Scientist: The target is a Fibrobacter member of the family called proteins of 100 residues with WXG, possibly just one domain of it. A 64-residue minibinder lays two helices against a helical site on it.

Target sequence: MAFFTKSNLEDLRKEADQLSICVEHFLYAAEHIPESDWKTKGFYDNCIEKCNGRLKAIHFLMESIRRGRPVTEEELEESRELEDEKLSKLTKNAK

Starting binder: MISKEKAVTIVEFQVFILLDELKEDGSDETTETIKKILNHDIKIYEKQGNEEAVKILKKALKLL

Co-folded model of the target and the binder:
Amino acid sequence: MAFFTKSNLEDLRKEADQLSICVEHFLYAAEHIPESDWKTKGFYDNCIEKCNGRLKAIHFLMESIRRGRPVTEEELEESRELEDEKLSKLTKNAK
Amino acid sequence: MISKEKAVTIVEFQVFILLDELKEDGSDETTETIKKILNHDIKIYEKQGNEEAVKILKKALKLL
């Protein structure tokens, strides 16, 4: 799979950034809907869930490019756990 | 911050997501909820002065 290059990784990052902005917009817009209008709020939640699902798919592709092979959901979750562990260690070491 | 190109792309994604919900549930109730959301988004982007986003959202509203 020579298909995914540095250029493709930048394109995926741009799409991820756009989706993140969509999530922020939907959260902002939903914040201005009365709580009693649960159908409209539920629709915004569904939109957010779809954006986050696509973000997850993009993160799978990006990790596959970084590793040079397809990754599994378990491998992606393992990467998240390692990243969270690194962040936690940085917080402890900063003090 | 708001480039014309970025704003257009973001709004196109938003419309795609909303219309994708209609494919799953084409009920009159779902259509009315999506119309409410489109009108709400139009007001948000009008406040921001984003005329291109407003045009895209109004076009989507006409399809419903």

Colleague: The target site combines aromatic F26, F43 and Y44 with C22, H25 and C47, while K39 and K50 offer positive charges. All structures and outcomes here are computed predictions, with no experimental check. Each candidate is made from, and compared with, the best design so far, called the template.

Scientist: Does T9D+T33I leave binding intact?

Colleague: Yes, and it is predicted to improve it. Binder position 9 goes from resting against target Q18 to merely grazing it. On the second helix, binder I33 meets target F43 as threonine does, and its nonpolar side chain may suit that ring better. Neither substitution is isolated, and both enter the template.

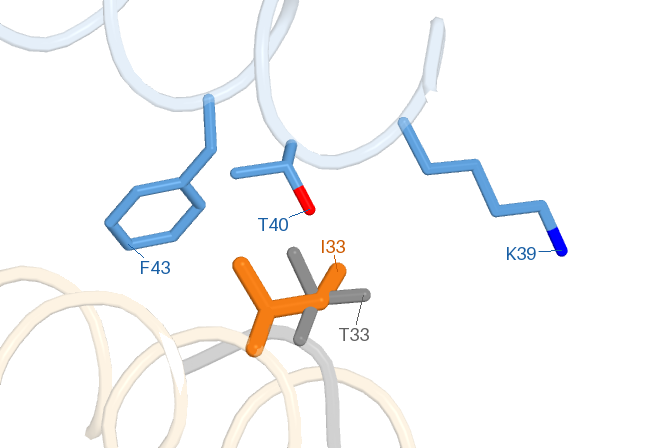
T33I beside target K39, T40 and F43, with the old side chain gray, the new one orange and target residues blue. Throughout, dashed lines are the polar contacts of just the one model drawn; the discussion ignores those that don't recur across predictions.

Scientist: I'm curious whether F13I+E21V leaves the target bound more firmly than the template does.

Colleague: Yes, more firmly, as modelled. On the binder's first helix, I13 keeps target C22 and trades L19 for Q18. Binder V21 gives up a hydrogen bond to target N46 and a salt bridge to K50, but still touches F43 and K50. Valine may be easier than a charge to bury beside that ring. Binder I2 also gains target E24 and H25. Both substitutions carry forward.

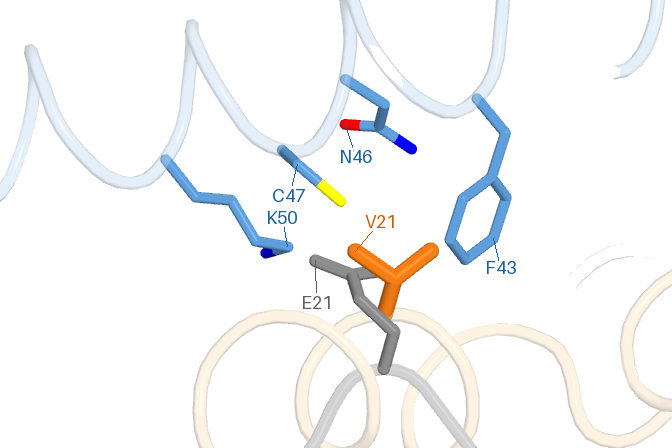
E21V beside target F43, N46, C47 and K50.

Scientist: Classify the effect of I10W+D41E on affinity: enhancing, neutral or detrimental?

Colleague: Strongly detrimental in the prediction, which cannot place the binder reliably. In the template, binder I10 nestles against target Q18, I21 and C22, and binder D41 hydrogen-bonds to target H25 and Y44. Larger side chains may not fit, but there are no dependable new contacts to confirm that.

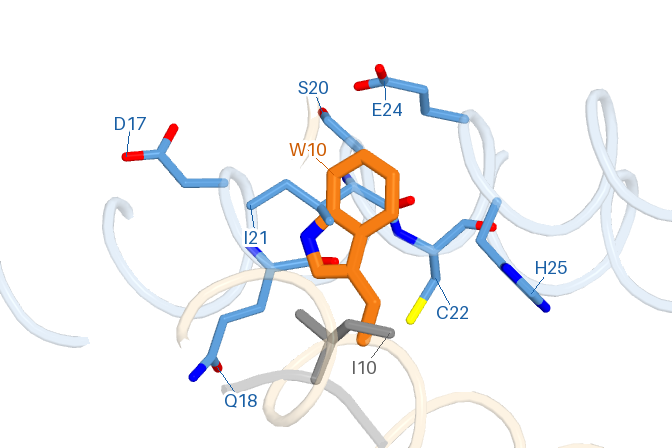
I10W, laid onto the template's pose, near target Q18, I21, C22 and H25.

Scientist: So if I introduce I2L+I33T, does binding go down?

Colleague: Yes, predicted binding drops sharply. In the binder's opening loop, L2 keeps target I21 but loses E24 and H25, and binder Q14 loses its hydrogen bond to target H25. Binder T33 still meets target F43, though with a more polar surface. Either substitution could be responsible.

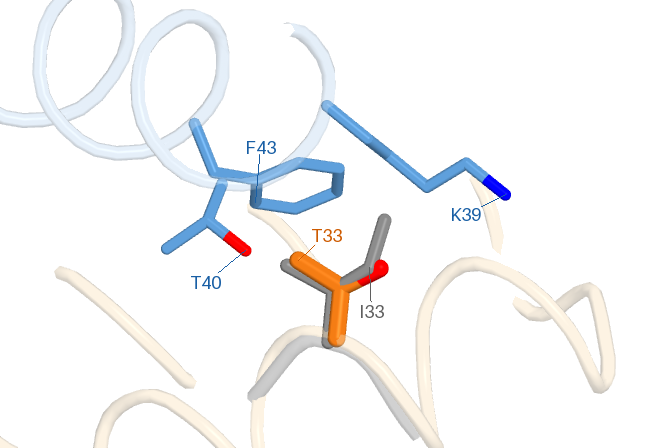
I33T beside target K39, T40 and F43.

Scientist: Does I37V+D41N leave binding intact?

Colleague: No, it is predicted to impair it severely. Binder I37 spans target T40, F43 and Y44, whereas the shorter valine reaches only Y44. Binder N41 has no stable partner, losing aspartate's hydrogen bonds to target H25 and Y44. Both losses plausibly loosen the second helix.

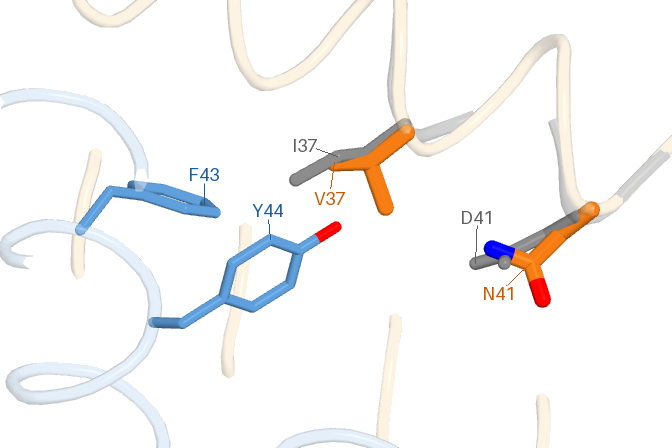
I37V+D41N near target F43 and Y44, with the old binder laid onto the new pose.

Scientist: Would D20F+V21Y hold the target more firmly than the template does?

Colleague: No, far less firmly, by prediction. Binder F20 stays against target K50 but cannot form aspartate's salt bridge. Binder Y21 keeps target F43 and K50, adds C47 and hydrogen-bonds to the N46 backbone. The lost charge or the added bulk may outweigh those gains.

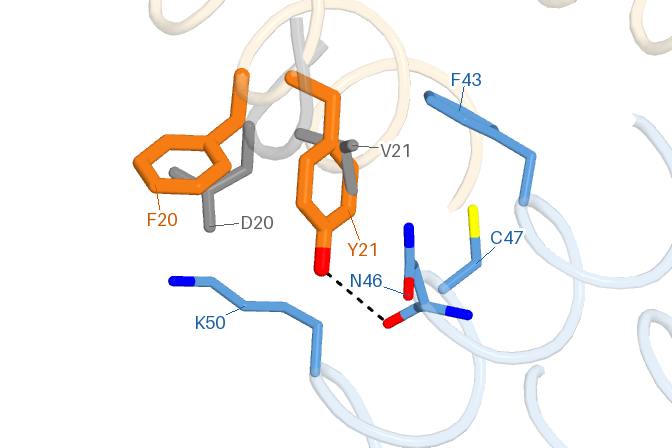
D20F+V21Y beside target F43, N46, C47 and K50.

Scientist: How would you classify the effect of Q14D+I37Y on affinity?

Colleague: About neutral, as computed. Binder D14 preserves the hydrogen bond to target H25 and the contact with F26, adding C22. Binder Y37 keeps target Y44 while exchanging T40 and F43 for F26. Gains and losses may balance, and the template stays.

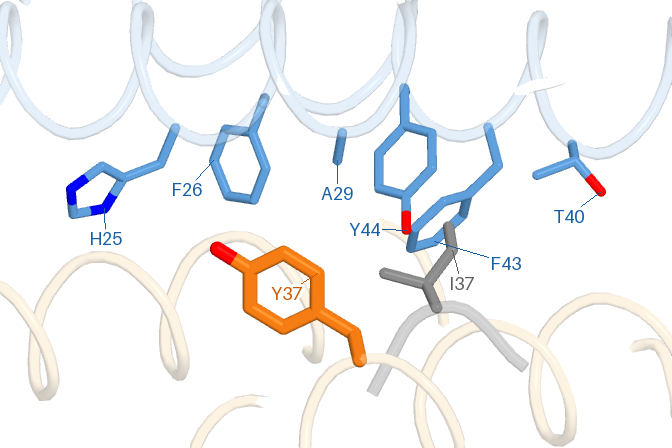
I37Y among target F26, T40, F43 and Y44.

Scientist: If I introduce D9Q+I10Q, does binding go down?

Colleague: Yes, it is expected to drop steeply. Binder position 9 still only brushes target Q18. Binder Q10 keeps target I21 and hydrogen-bonds to the Q18 backbone, but loses C22. A polar amide may be a poor replacement for isoleucine on this patch, though the binder's opening loop loses contacts too.

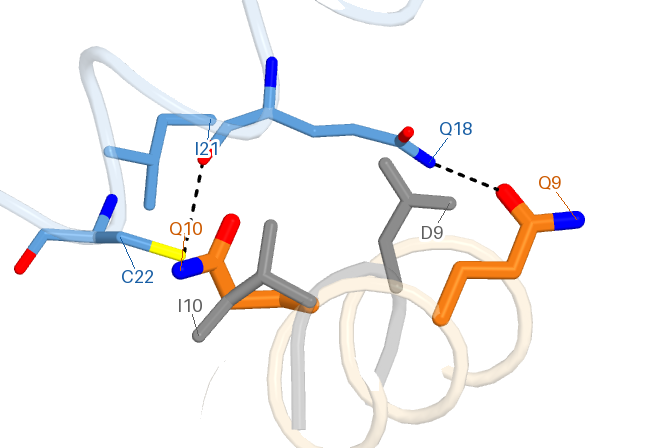
D9Q+I10Q beside target Q18, I21 and C22.

Scientist: Does binding stay intact with I2W+H40T?

Colleague: No, modelled binding is impaired. Binder W2 retains target I21 and H25 but not E24. Binder H40 hydrogen-bonds to the backbone of target A29 and lies against target H32, I33 and Y44. Threonine keeps only H32, perhaps because it is too short to span that patch.

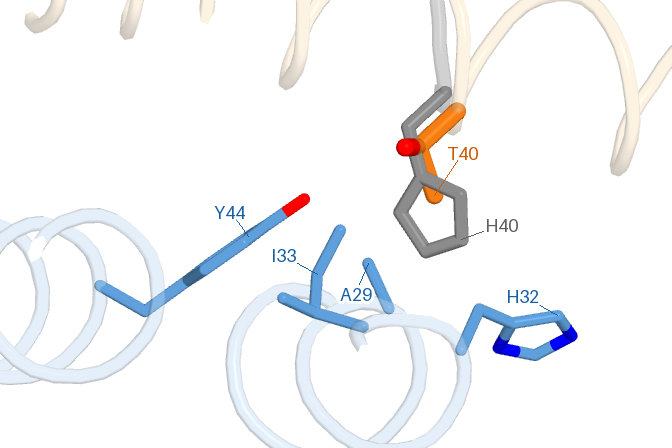
H40T beside target A29, H32, I33 and Y44.

Scientist: I'd appreciate your insight on I33Y+H40N: is the target bound more firmly?

Colleague: No, less firmly in the prediction. Binder Y33 adds target K39 and T40 to F43. Binder N40 keeps the bond to target A29 and forms one to Y44, but loses H32. These local contacts don't clearly explain the decline, although binder I2 and K6 also lose contacts.

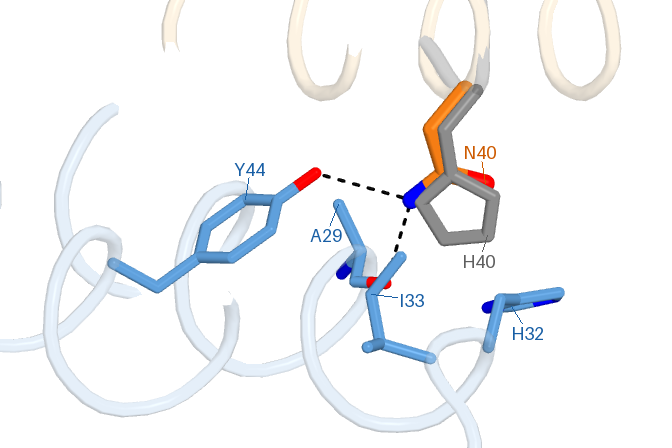
H40N beside target A29, H32, I33 and Y44.

Scientist: Is I17Y+H40I enhancing, neutral or detrimental for affinity?

Colleague: Highly detrimental, as predicted, with no trustworthy bound arrangement. In the template, binder I17 sits among target F26, C47 and C51, where tyrosine might be crowded. Isoleucine at binder position 40 cannot make histidine's side-chain hydrogen bond to target A29. Both explanations remain inferences.

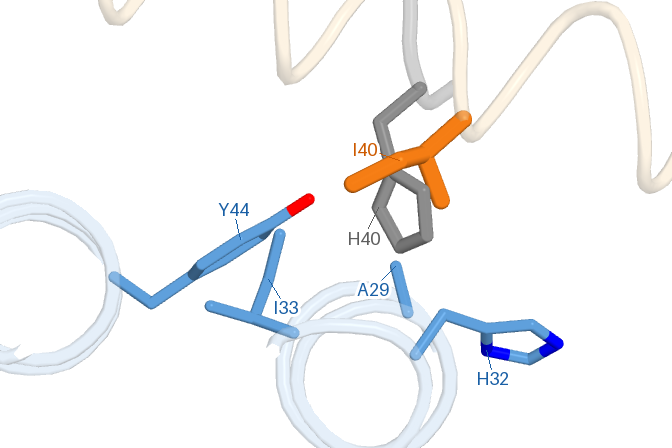
H40I with target A29, H32, I33 and Y44.

Scientist: So with I17V+E29Q, does binding go down?

Colleague: Yes, computed binding falls a long way. Binder V17 still touches target F26, C47 and C51, though it may fill the space less well. On the second helix, uncharged binder Q29 loses the salt bridge to target K39 and hardly reaches it, which may also contribute.

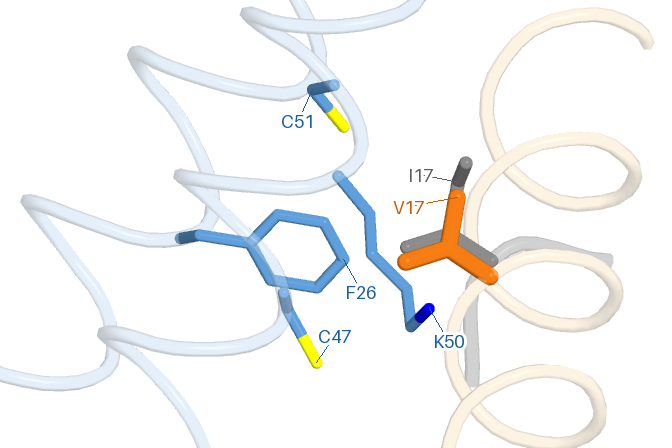
I17V beside target F26, C47, K50 and C51.

Scientist: Does D9P+I37V leave binding intact?

Colleague: No, it is predicted to impair it. Binder P9, like aspartate, only skims target Q18, but proline may strain the first helix. Binder V37 keeps target F43 and Y44 this time and loses T40. Valine's shorter reach is again a suspect, without being isolated.

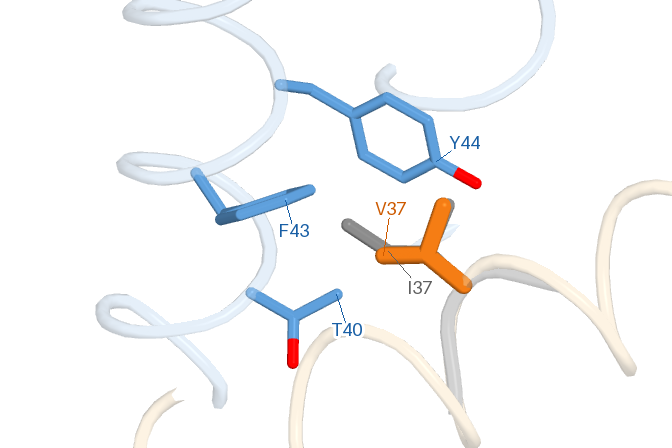
I37V beside target T40, F43 and Y44.

Scientist: I wonder whether D9T+Q14E leaves the target more firmly bound.

Colleague: No, less firmly, as modelled. Binder T9 settles against target Q18, while binder E14 keeps target F26 but loses glutamine's hydrogen bond to H25. Binder I2 also leaves that histidine, so reduced contact there may matter in this combination.

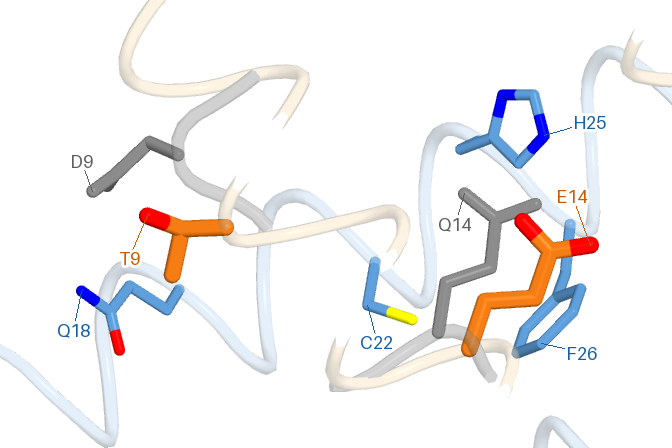
D9T+Q14E beside target Q18, C22, H25 and F26.

Scientist: Classify the effect of M1S+Q14M on affinity.

Colleague: Strongly detrimental, by prediction. At the binder's tip, M1 leans on target Y28, whereas serine finds no lasting contact. Binder M14 touches target F26 but loses H25, hydrogen bond included, and binder I2 loses target I21, E24 and H25. The two substitutions' shares can't be separated.

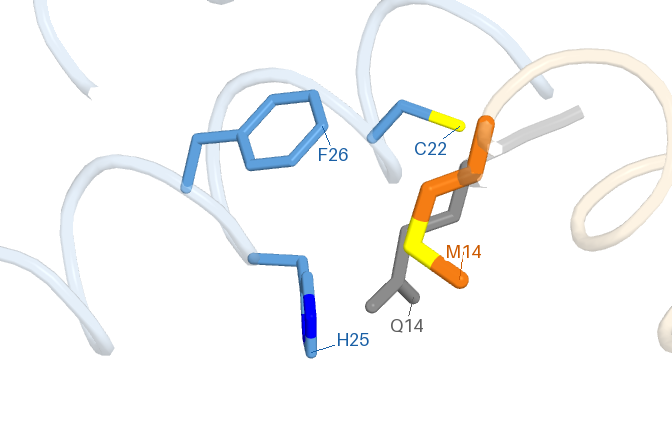
Q14M beside target C22, H25 and F26.

Scientist: If I introduce H40W+I44S, does binding go down?

Colleague: Yes, it drops greatly in the prediction. Binder W40 retains only target H32, losing the bond to A29. Binder I44 covers target H25, Y28 and A29, while serine holds none of them steadily. A bulky ring and a small polar residue seem to leave this end of the helix poorly matched.

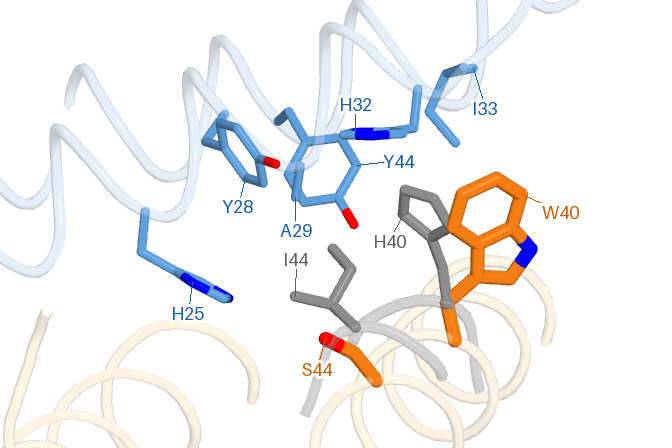
H40W+I44S near target H25, Y28, A29 and H32.

Scientist: Does Q14E+L18M leave binding intact?

Colleague: Yes, and predicted binding improves, so both join the template. Here binder E14 keeps target F26 and the hydrogen bond to H25, and adds C22. Binder L18 touches only target F43, whereas flexible methionine reaches F26 too. Since Q14E fares worse alongside D9T, methionine or the pairing may be what helps. The gain comes despite lost contacts at binder M1 and I2.

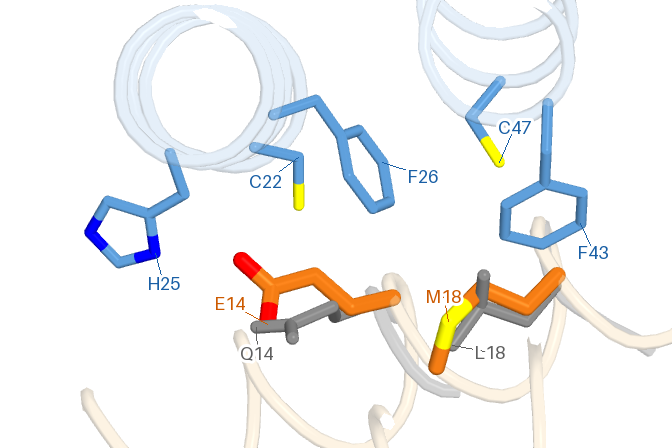
Q14E+L18M among target C22, H25, F26, F43 and C47.

Scientist: Does D9T+E24D leave the target bound more firmly than this template does?

Colleague: No, about as firmly, as computed, so the template stays. Binder position 9 remains at the fringe of target Q18. Binder D24 lies less closely against target K50 than glutamate does but preserves the salt bridge, suggesting that charge matters more than length here.

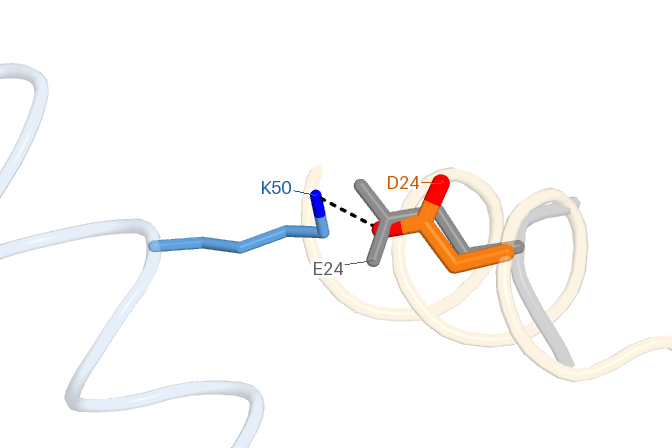
E24D beside target K50.

Scientist: Is the effect of E14M+E29D on affinity enhancing, neutral or detrimental?

Colleague: Neutral in the prediction, and neither is kept. Binder M14 loses the hydrogen bond but lies against target C22, H25 and F26, so that bond appears dispensable in this setting. Binder D29 maintains the salt bridge to target K39.

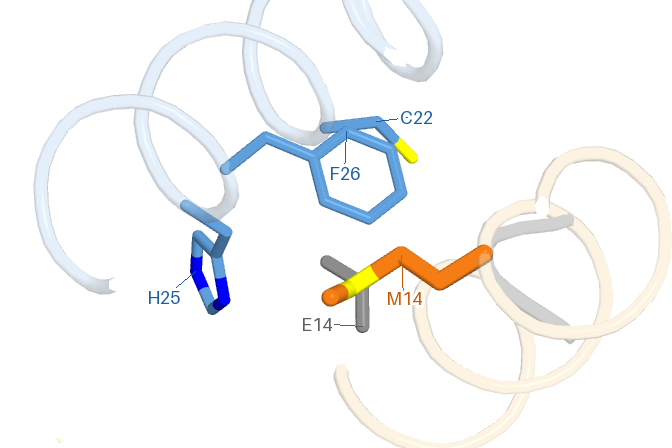
E14M beside target C22, H25 and F26.

Scientist: Which design is best overall?

Colleague: The one carrying T9D+F13I+Q14E+L18M+E21V+T33I. It is predicted to bind far better than the starting binder, with a confidently modelled interface.

Its sequence: MISKEKAVDIVEIEVFIMLDVLKEDGSDETTEIIKKILNHDIKIYEKQGNEEAVKILKKALKLL

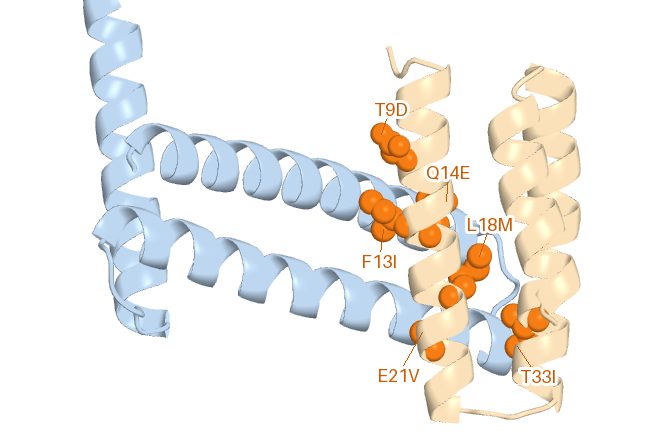
The whole final complex, with the target pale blue, the binder pale orange and side chains that differ from the start as orange spheres.

Scientist: What does this target want from a binder?

Colleague: The predictions favor a nonpolar core with acidic edges, though paired substitutions leave individual roles uncertain. Binder I10 and I13 cover the target's Q18, I21 and C22 patch, and binder I17 fits among target F26, C47 and C51. Binder M18, V21, T30, I33, I34 and I37 surround target F43. Acids at binder positions 20 and 24 pair with target K50, and one at 29 with target K39; either acid seems to serve at 24 and 29. Binder position 14 accepts several side chains in candidates where it stays in touch with target H25 and F26.

The predictions disfavor candidates that remove the charge at binder position 20 or 29, shorten I17 or I37, make position 10 polar, put large rings at 10, 17 or 21, or place proline in the first helix. They also favor keeping binder H40, D41 and I44: these are not among the final design's firm contacts, but every candidate replacing one fares worse.